The starting design is a nanobody (VHH) directed at a response regulator receiver protein from Desulfovibrionales.

Target sequence: MSQHRQRLFIVEDEERIRHNLLLFFEDYEDELEVRTAATAEEALERLREEQADICLVDMRLPGINGNEFIRIAGEMGYCEHYLLHTGSIDLLDPETLAEIGLTSDDAFIKPCDLHEILHRIRQLRQQSES

Starting nanobody: EVQLVESGGGLVQPGGSLRLSCTASGMLINVQLMGWYRQAPGNQRELAATILSDGITIYADSVKGRFTISRDKNTVYLQMNSLKPEDTAVYYCHLALRVGRRYAEEYWGQGTQVTVSS

The two are predicted to dock like this:
């Protein structure tokens, strides 16, 4: 069992949502090291400097959108796993998710109980350890 | 050693066109993407266009519809049409490859100047 904190990177352009996510995950500092960016472009630069274990991505972003971010970051290996936190229900159909290598287990529709995201993060940690 | 050689920059009037090319050489295994970044004076370097290993292309909003990226083996091209003064920048060829590692190694060209003068 790893004692190392999982590195969570959040890409979310809406300040209030980004703040709420940070406040929620602060209660889990012993498990998670959290970083954020307001745009995909900022996220790509910061992830180049220090990669992440999990990237939580909003599909609607200014400039490079979440889908495009996941494709670039995935080719670069910047995050080991990708999770979606989106208000765009149309982007959650299986074909759209499969195009970026995700399943419905990786997608969370806003608003959601953030414990569901935390649960998925913990699941992914256990899978990496096996 | 991996090397990137860019060409095709220069001076052009607004509305004009340029075609950039970049040829990668060296031990090129598992190329993940090739593309172009640009940096205008006083600005951060930003993605202009990239082409992924499966052929999917991604463009910055500022160039969509005007720029076209394509790849032929280890050479990537950027066709730039309807050029605007705002496109004035140094354009850097970008290559990412992965050899038995989770994270890609990134390589950059020395840059080629594109100047669009009004």
């Amino acid at each position: 069992m790893s004692q190392h904190r999982q590195r969570l990177f959040i890409v979310e352009d809406e300040e209030r949502i980004r703040h709420n996510l940070l406040l929620f995950f602060e209660d889990y500092e012993d498990e998670l090291e959290v970083r954020t960016a307001a745009t995909a472009e900022e996220a790509l630069e910061r992830l180049r400097e220090e990669q992440a274990d999990i990237c939580l991505v909003d599909m609607r972003l200014p400039g490079i959108n979440g889908n495009e971010f996941i494709r670039i970051a995935g080719e670069m290996g910047y995050c080991e796993h990708y999770l979606l936190h989106t208000g765009s229900i149309d982007l959650l159909d299986p074909e759209t998710l499969a195009e970026i290598g995700l399943t419905s287990d990786d997608a969370f529709i806003k608003p959601c109980d953030l414990h569901e995201i935390l649960h998925r993060i913990r699941q992914l940690r256990q899978q990496s350890e096996s | 050693e991996v090397q990137l050689v860019e060409s095709g920059g220069g001076l052009v009037q607004p509305g004009g066109s340029l075609r950039l090319s970049c040829t990668a050489s060296g031990m090129l295994i598992n190329v993940q993407l090739m593309g172009w970044y640009r940096q205008a004076p006083g600005n951060q370097r930003e993605l202009a266009a990239t082409i992924l290993s499966d052929g999917i292309t991604i463009y910055a909003d500022s160039v969509k519809g005007r720029f076209t990226i394509s790849r032929d083996k280890n050479t990537v091209y950027l066709q730039m049409n309807s050029l605007k003064p705002e496109d004035t920048a140094v354009y850097y060829c970008h290559l990412a490859l992965r050899v038995g590692r989770r994270y890609a190694e990134e390589y950059w060209g020395q840059g080629t100047q594109v100047t669009v003068s009004s």

Residues are numbered sequentially along each chain, not by an antibody scheme. All structures and binding outcomes here come from computational prediction, and none has been measured experimentally.

The nanobody sits across a target helix bearing Glu68, Arg71, Ile72, Glu75 and Met76. CDR2 covers the first four, while Leu33 of CDR1 and Ala96, Ala104 and Glu106 of CDR3 gather around Met76. CDR3 also forms salt bridges with the target's Arg48 and Glu80. Each variant is built on and compared with the incumbent, the best design so far.

## Variant 1: position 56

Mutating isoleucine 56 to phenylalanine in CDR2 is predicted to diminish binding sharply. Ile56 only grazes the target's Arg71, and with the larger ring the nanobody has no reliable pose. Losing so slight a contact does not explain the result.

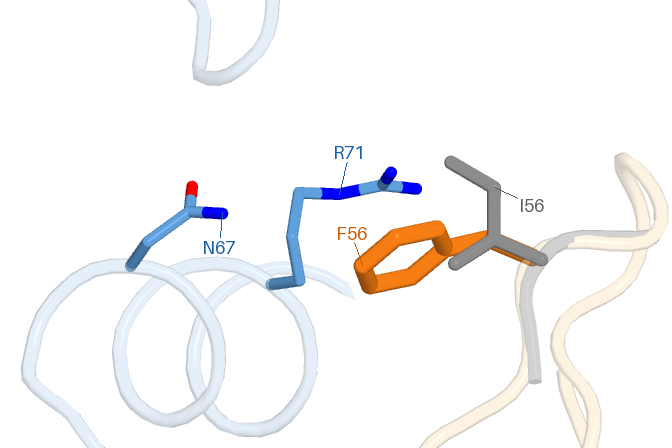
Isoleucine 56 to phenylalanine, overlaid on the incumbent's pose near Asn67 and Arg71, with the old side chain gray, the new one orange and target residues blue. The close-ups each come from a single predicted structure, whose polar contacts are dashed; a bond that most other predictions lack is treated as absent in the text.

## Variant 2: position 58

Changing isoleucine 58 to valine, also in CDR2, is expected to reduce affinity. Both side chains rest against the target's Glu68 and Ile72. Valine is one carbon smaller and may fill the space less well here, though the contacts show no clear cause.

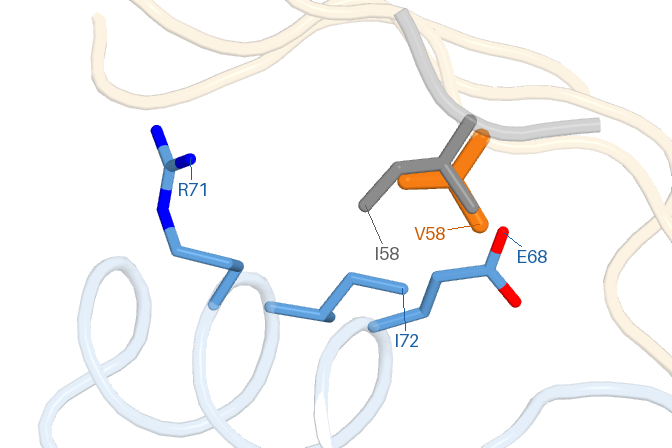
Isoleucine 58 to valine, with the target's Glu68, Arg71 and Ile72.

## Variant 3: position 54

A large drop in affinity is expected from aspartate 54 to asparagine in CDR2. Asp54 forms a salt bridge with the target's Arg71. Asparagine keeps the shape but loses the charge, and no dependable pose emerges, suggesting that the starting design leans on this ion pair.

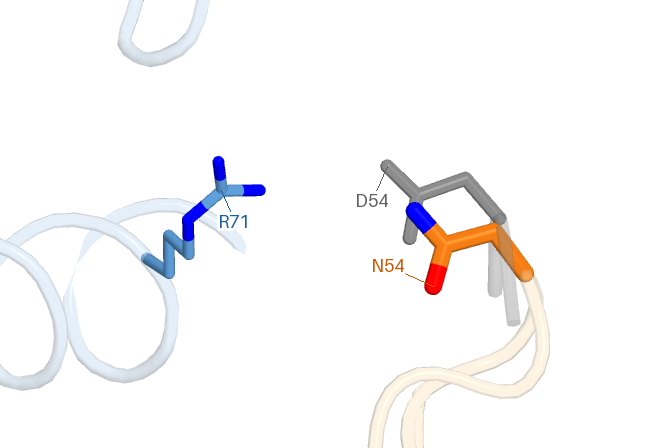
Aspartate 54 to asparagine, with the target's Arg71.

## Variant 4: positions 53 and 104

Serine 53 to arginine in CDR2, combined with alanine 104 to asparagine in CDR3, is predicted to diminish binding greatly. Ser53 hydrogen-bonds to the target's Glu75, while Ala104 lies against Met76 and shares a backbone hydrogen bond with it. The variant's placement is uncertain. Either larger side chain could crowd the interface, and their effects cannot be separated.

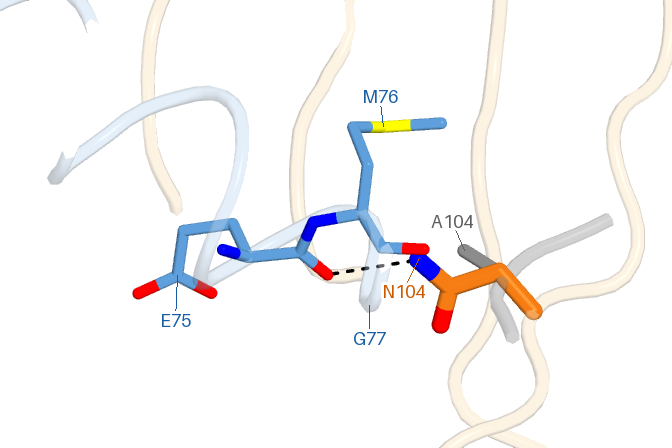
Alanine 104 to asparagine, with the target's Glu75, Met76 and Gly77.

## Variant 5: position 32

In CDR1, glutamine 32 to arginine is predicted to boost binding. Gln32 lies against the target's Glu75, and arginine keeps that contact while adding a salt bridge. The charge pairing probably outweighs two losses in CDR3: Arg98's hydrogen bond to the target's Gly74 backbone and Arg102's packing against Glu80. This variant becomes the incumbent.

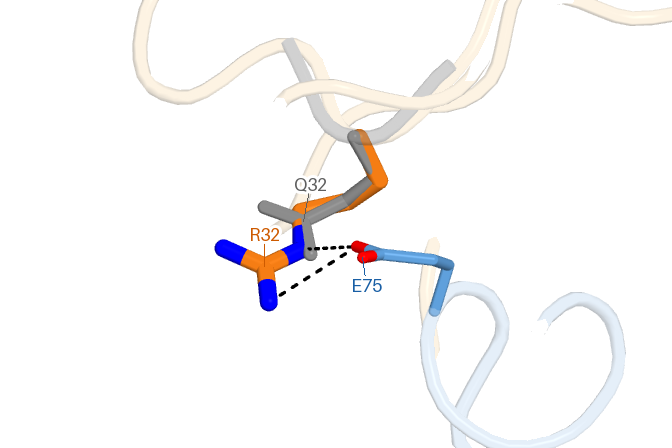
Glutamine 32 to arginine, with the target's Glu75.

## Variant 6: position 32

Replacing arginine 32 with asparagine is expected to reduce affinity. Asparagine still touches the target's Glu75 and hydrogen-bonds to its backbone, but the salt bridge is gone. Other contacts shift too, with the binder's Ala104 losing its backbone bond to Met76. Both neutral amides trail arginine, which points to the value of positive charge here.

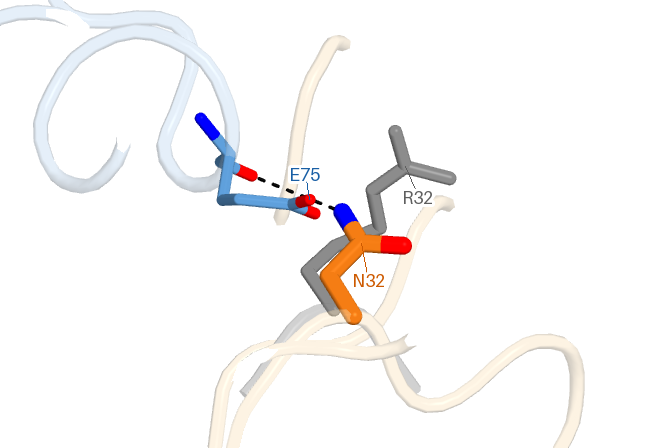
Arginine 32 to asparagine, with the target's Glu75.

## Variant 7: position 58

With isoleucine 58 changed to methionine, binding is predicted to diminish steeply. Ile58 sits against the target's Glu68 and Ile72, whereas the variant finds no convincing pose. Methionine is also hydrophobic, so its longer, more flexible, unbranched shape may be the difficulty.

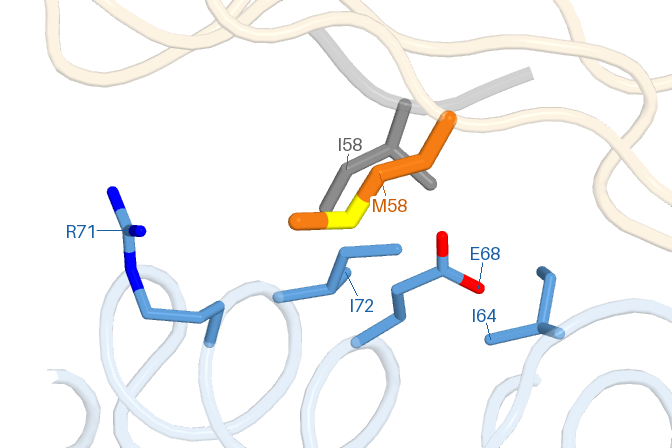
Isoleucine 58 to methionine, with the target's Ile64, Glu68, Arg71 and Ile72.

## Variant 8: position 33

The CDR1 mutation leucine 33 to lysine is expected to reduce affinity severely. Leu33 makes a hydrophobic contact with the target's Met76, and with lysine the complex cannot be placed reliably. Burying a charge against methionine without a partner is probably costly.

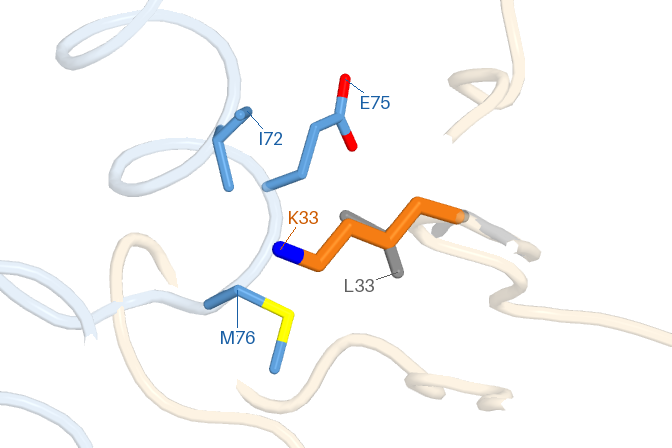
Leucine 33 to lysine, overlaid on the incumbent's pose near the target's Ile72, Glu75 and Met76.

## Variant 9: positions 56 and 58

Together, isoleucine 56 to phenylalanine and isoleucine 58 to valine are expected to enhance affinity. Where Ile56 only brushed the target's Arg71, Phe56 lies against both Arg71 and Glu68. Val58 keeps its contacts with Glu68 and Ile72 and adds Ile64. In CDR3, Tyr103 leaves the target's Gln51, and Glu106 loses a hydrogen bond to Tyr78.

Each mutation alone set the starting design back. The smaller valine may make room for the ring, but Arg32 is now present too and could contribute to the reversal. Both mutations pass into the new incumbent.

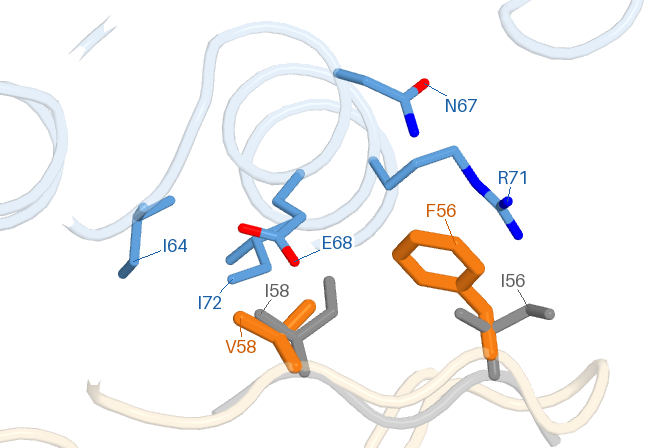
Isoleucine 56 to phenylalanine and isoleucine 58 to valine, with the target's Ile64, Asn67, Glu68, Arg71 and Ile72.

## Variant 10: position 98

Arginine 98 to lysine in CDR3 is predicted to leave binding essentially unchanged. By now Arg98 only skims the target's Gly74, Glu75 and Gly77, and lysine makes no lasting contact, so there seems little to lose. The incumbent keeps its arginine.

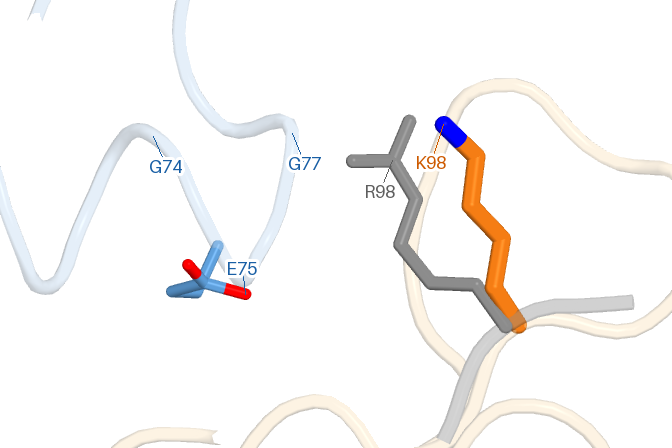
Arginine 98 to lysine, with the target's Gly74, Glu75 and Gly77.

## Variant 11: position 52

Turning leucine 52 to glutamate in CDR2 is predicted to diminish binding drastically. Leu52 nestles against the target's Arg71 and Glu75, and the variant has no settled pose. Glutamate might in principle pair with Arg71, but it likely sacrifices nonpolar packing and is repelled by Glu75.

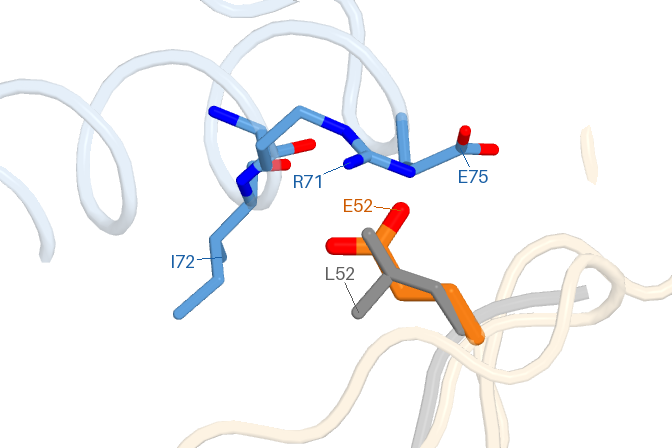
Leucine 52 to glutamate, overlaid on the incumbent's pose near the target's Arg71, Ile72 and Glu75.

## Variant 12: position 96

Affinity is expected to be reduced by alanine 96 to tyrosine in CDR3. Tyrosine retains alanine's contact with the target's Met76 and adds a hydrogen bond to its backbone. However, the binder's Ala104 loses both its packing and its backbone bond to Met76, and Arg102 loses its salt bridge to Glu80. The ring appears to displace the loop, costing more than it gains.

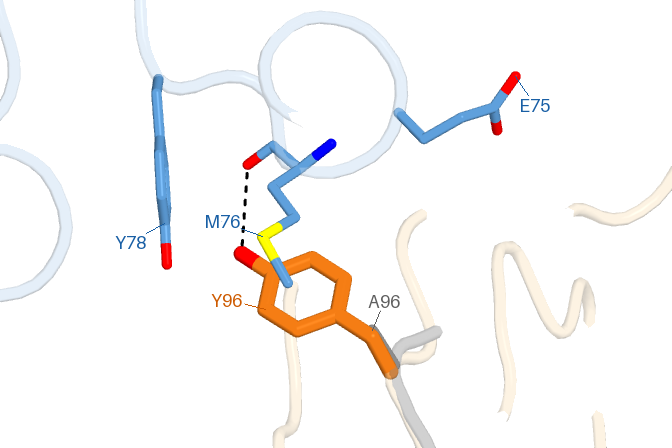
Alanine 96 to tyrosine, with the target's Glu75, Met76 and Tyr78.

## Variant 13: position 103

Substituting tyrosine 103 with valine in CDR3 is predicted to boost binding. Tyr103 rests on the target's Gly77 in the incumbent, while valine lies against Gln51 instead. A compact side chain may settle more easily beside these target loops, although the exchange of contacts alone does not account for the gain. Val103 is carried forward.

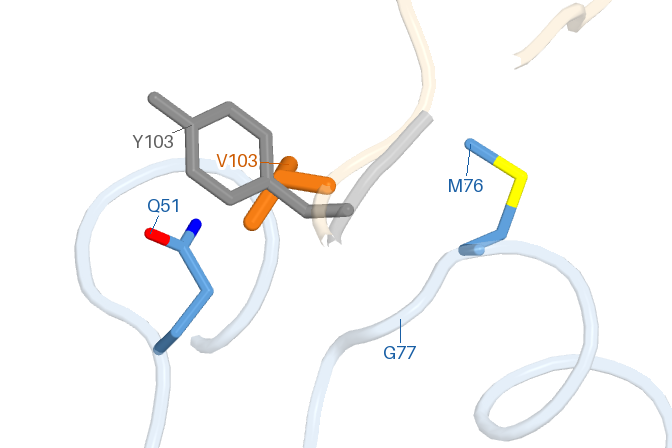
Tyrosine 103 to valine, with the target's Gln51, Met76 and Gly77.

## Variant 14: position 54

On this incumbent, aspartate 54 to asparagine is expected to make little difference to affinity. The salt bridge to the target's Arg71 gives way to a glancing contact. The same mutation was very costly in the starting design, so the changes adopted since, perhaps including Phe56 against Arg71, seem to make the bridge less necessary. Asp54 stays.

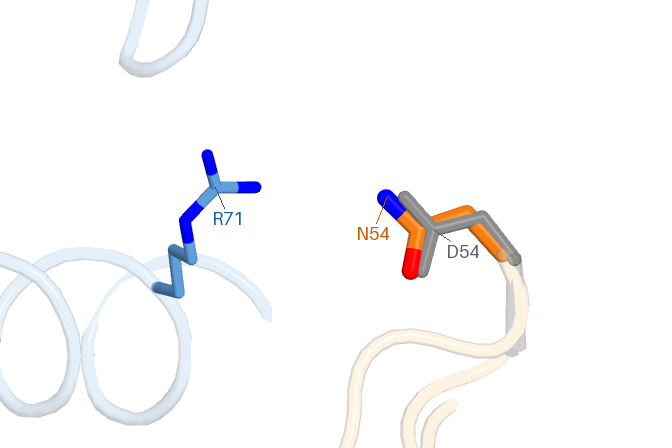
Aspartate 54 to asparagine, with the target's Arg71.

## Variant 15: positions 98 and 102

Two CDR3 mutations, arginine 98 to tyrosine and arginine 102 to threonine, are predicted to diminish binding heavily. Arg98 is marginal to the interface, but Arg102 lies against the target's Gly77 and Glu80 and hydrogen-bonds to the Gly77 backbone, despite the like charge of Arg7 nearby. No trustworthy pose remains. Lost reach at 102, a ring at 98 or the removal of positive charge could each be responsible.

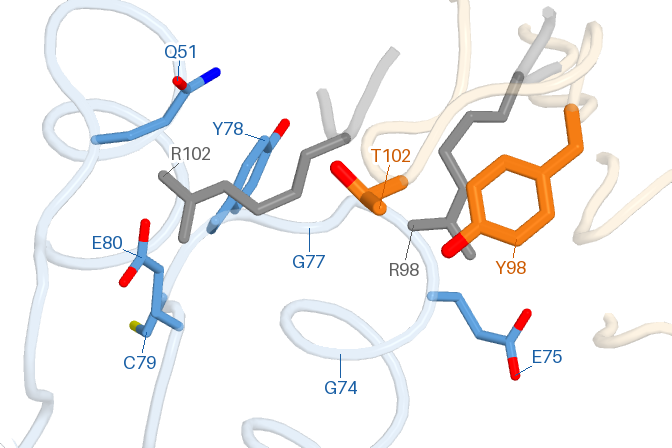
Arginine 98 to tyrosine and arginine 102 to threonine, with the target's Gln51, Gly74, Glu75 and Gly77 through Glu80.

## Variant 16: position 58

Going from valine 58 to leucine is expected to reduce affinity. Leucine meets the same target residues, Ile64, Glu68 and Ile72, so the contacts do not explain the loss. Like methionine, it lacks a branch next to the backbone, which may matter for the fit.

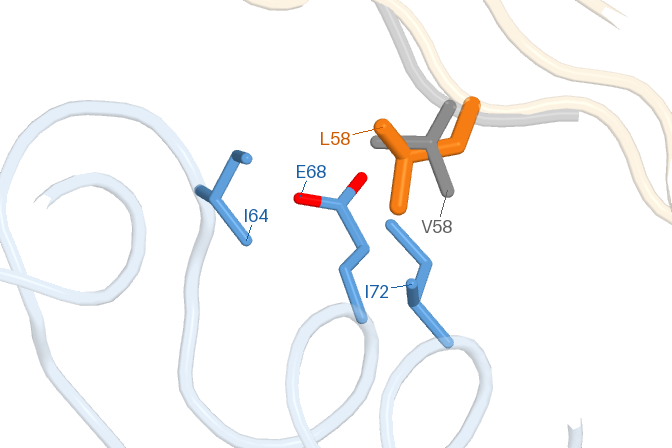
Valine 58 to leucine, with the target's Ile64, Glu68 and Ile72.

## Variant 17: positions 33 and 102

Pairing leucine 33 to lysine with arginine 102 to serine is predicted to diminish binding strongly. The mutations replace side chains that meet the target's Met76 and its Gly77 and Glu80, respectively, and the pose becomes unreliable. Lys33 alone had a similar effect earlier, so this says little about Ser102.

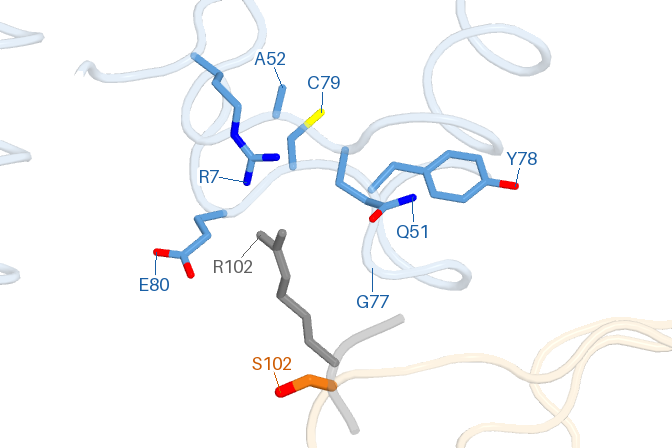
Arginine 102 to serine, overlaid on the incumbent's pose near the target's Arg7, Gln51, Ala52 and Gly77 through Glu80.

## Variant 18: positions 33 and 54

Leucine 33 to serine, along with aspartate 54 to asparagine, is expected to reduce affinity greatly. The hydrophobic side chain against the target's Met76 and the charge facing Arg71 are both removed, leaving no credible pose. Since this incumbent tolerates Asn54 alone, small, polar Ser33 is the likelier cause, though the two losses may compound.

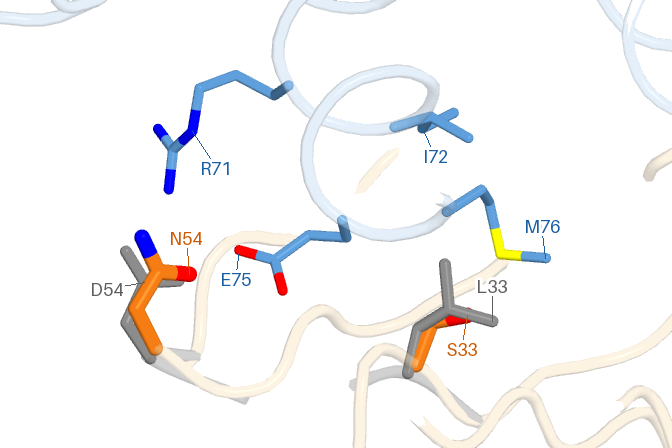
Leucine 33 to serine and aspartate 54 to asparagine, overlaid on the incumbent's pose near the target's Arg71, Ile72, Glu75 and Met76.

## The final design

The best design is variant 13, which carries Arg32, Phe56, Val58 and Val103. It is predicted to bind far better than the starting design, and its interface is modelled with confidence.

Final nanobody: EVQLVESGGGLVQPGGSLRLSCTASGMLINVRLMGWYRQAPGNQRELAATILSDGFTVYADSVKGRFTISRDKNTVYLQMNSLKPEDTAVYYCHLALRVGRRVAEEYWGQGTQVTVSS

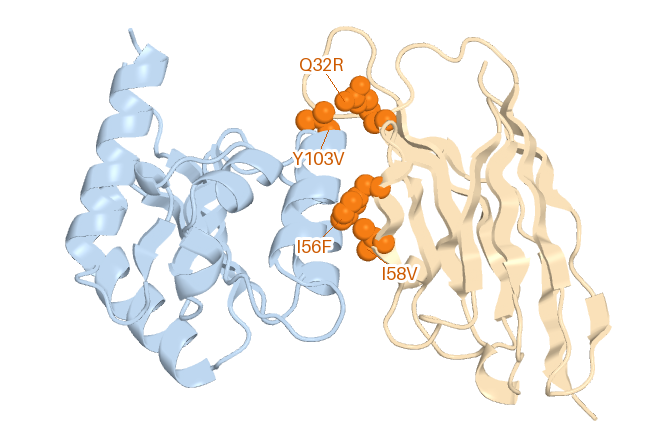
The final complex, with the target pale blue, the nanobody pale orange and the side chains that differ from the start as orange spheres.

## What this target wants

The predictions favor close nonpolar packing along the target helix from Glu68 to Met76, flanked by complementary charges. Around the target's Met76, they favor hydrophobic Leu33 and small Ala96 on the binder, with Ala104 keeping its backbone hydrogen bond. Across Glu68, Arg71 and Ile72, they favor the binder's Leu52 and the combination of aromatic Phe56 with short, branched Val58, best treated as a pair.

Arginine is preferred at binder position 32, opposite the target's Glu75, and valine over tyrosine at 103, beside Gln51. The binder's Asp54 pairs with Arg71, a bridge that matters early but is dispensable on its own in the final design. Binder residues Arg102 and Glu106 also hold contacts, near the target's Glu80 and Arg48 respectively, though neither is tested alone.

The predictions argue against charged or polar residues at binder position 33, an acid at 52, a bulky ring at 96, and leucine or methionine at 58. They also show that a mutation's effect can change with the rest of the design, as at positions 54, 56 and 58.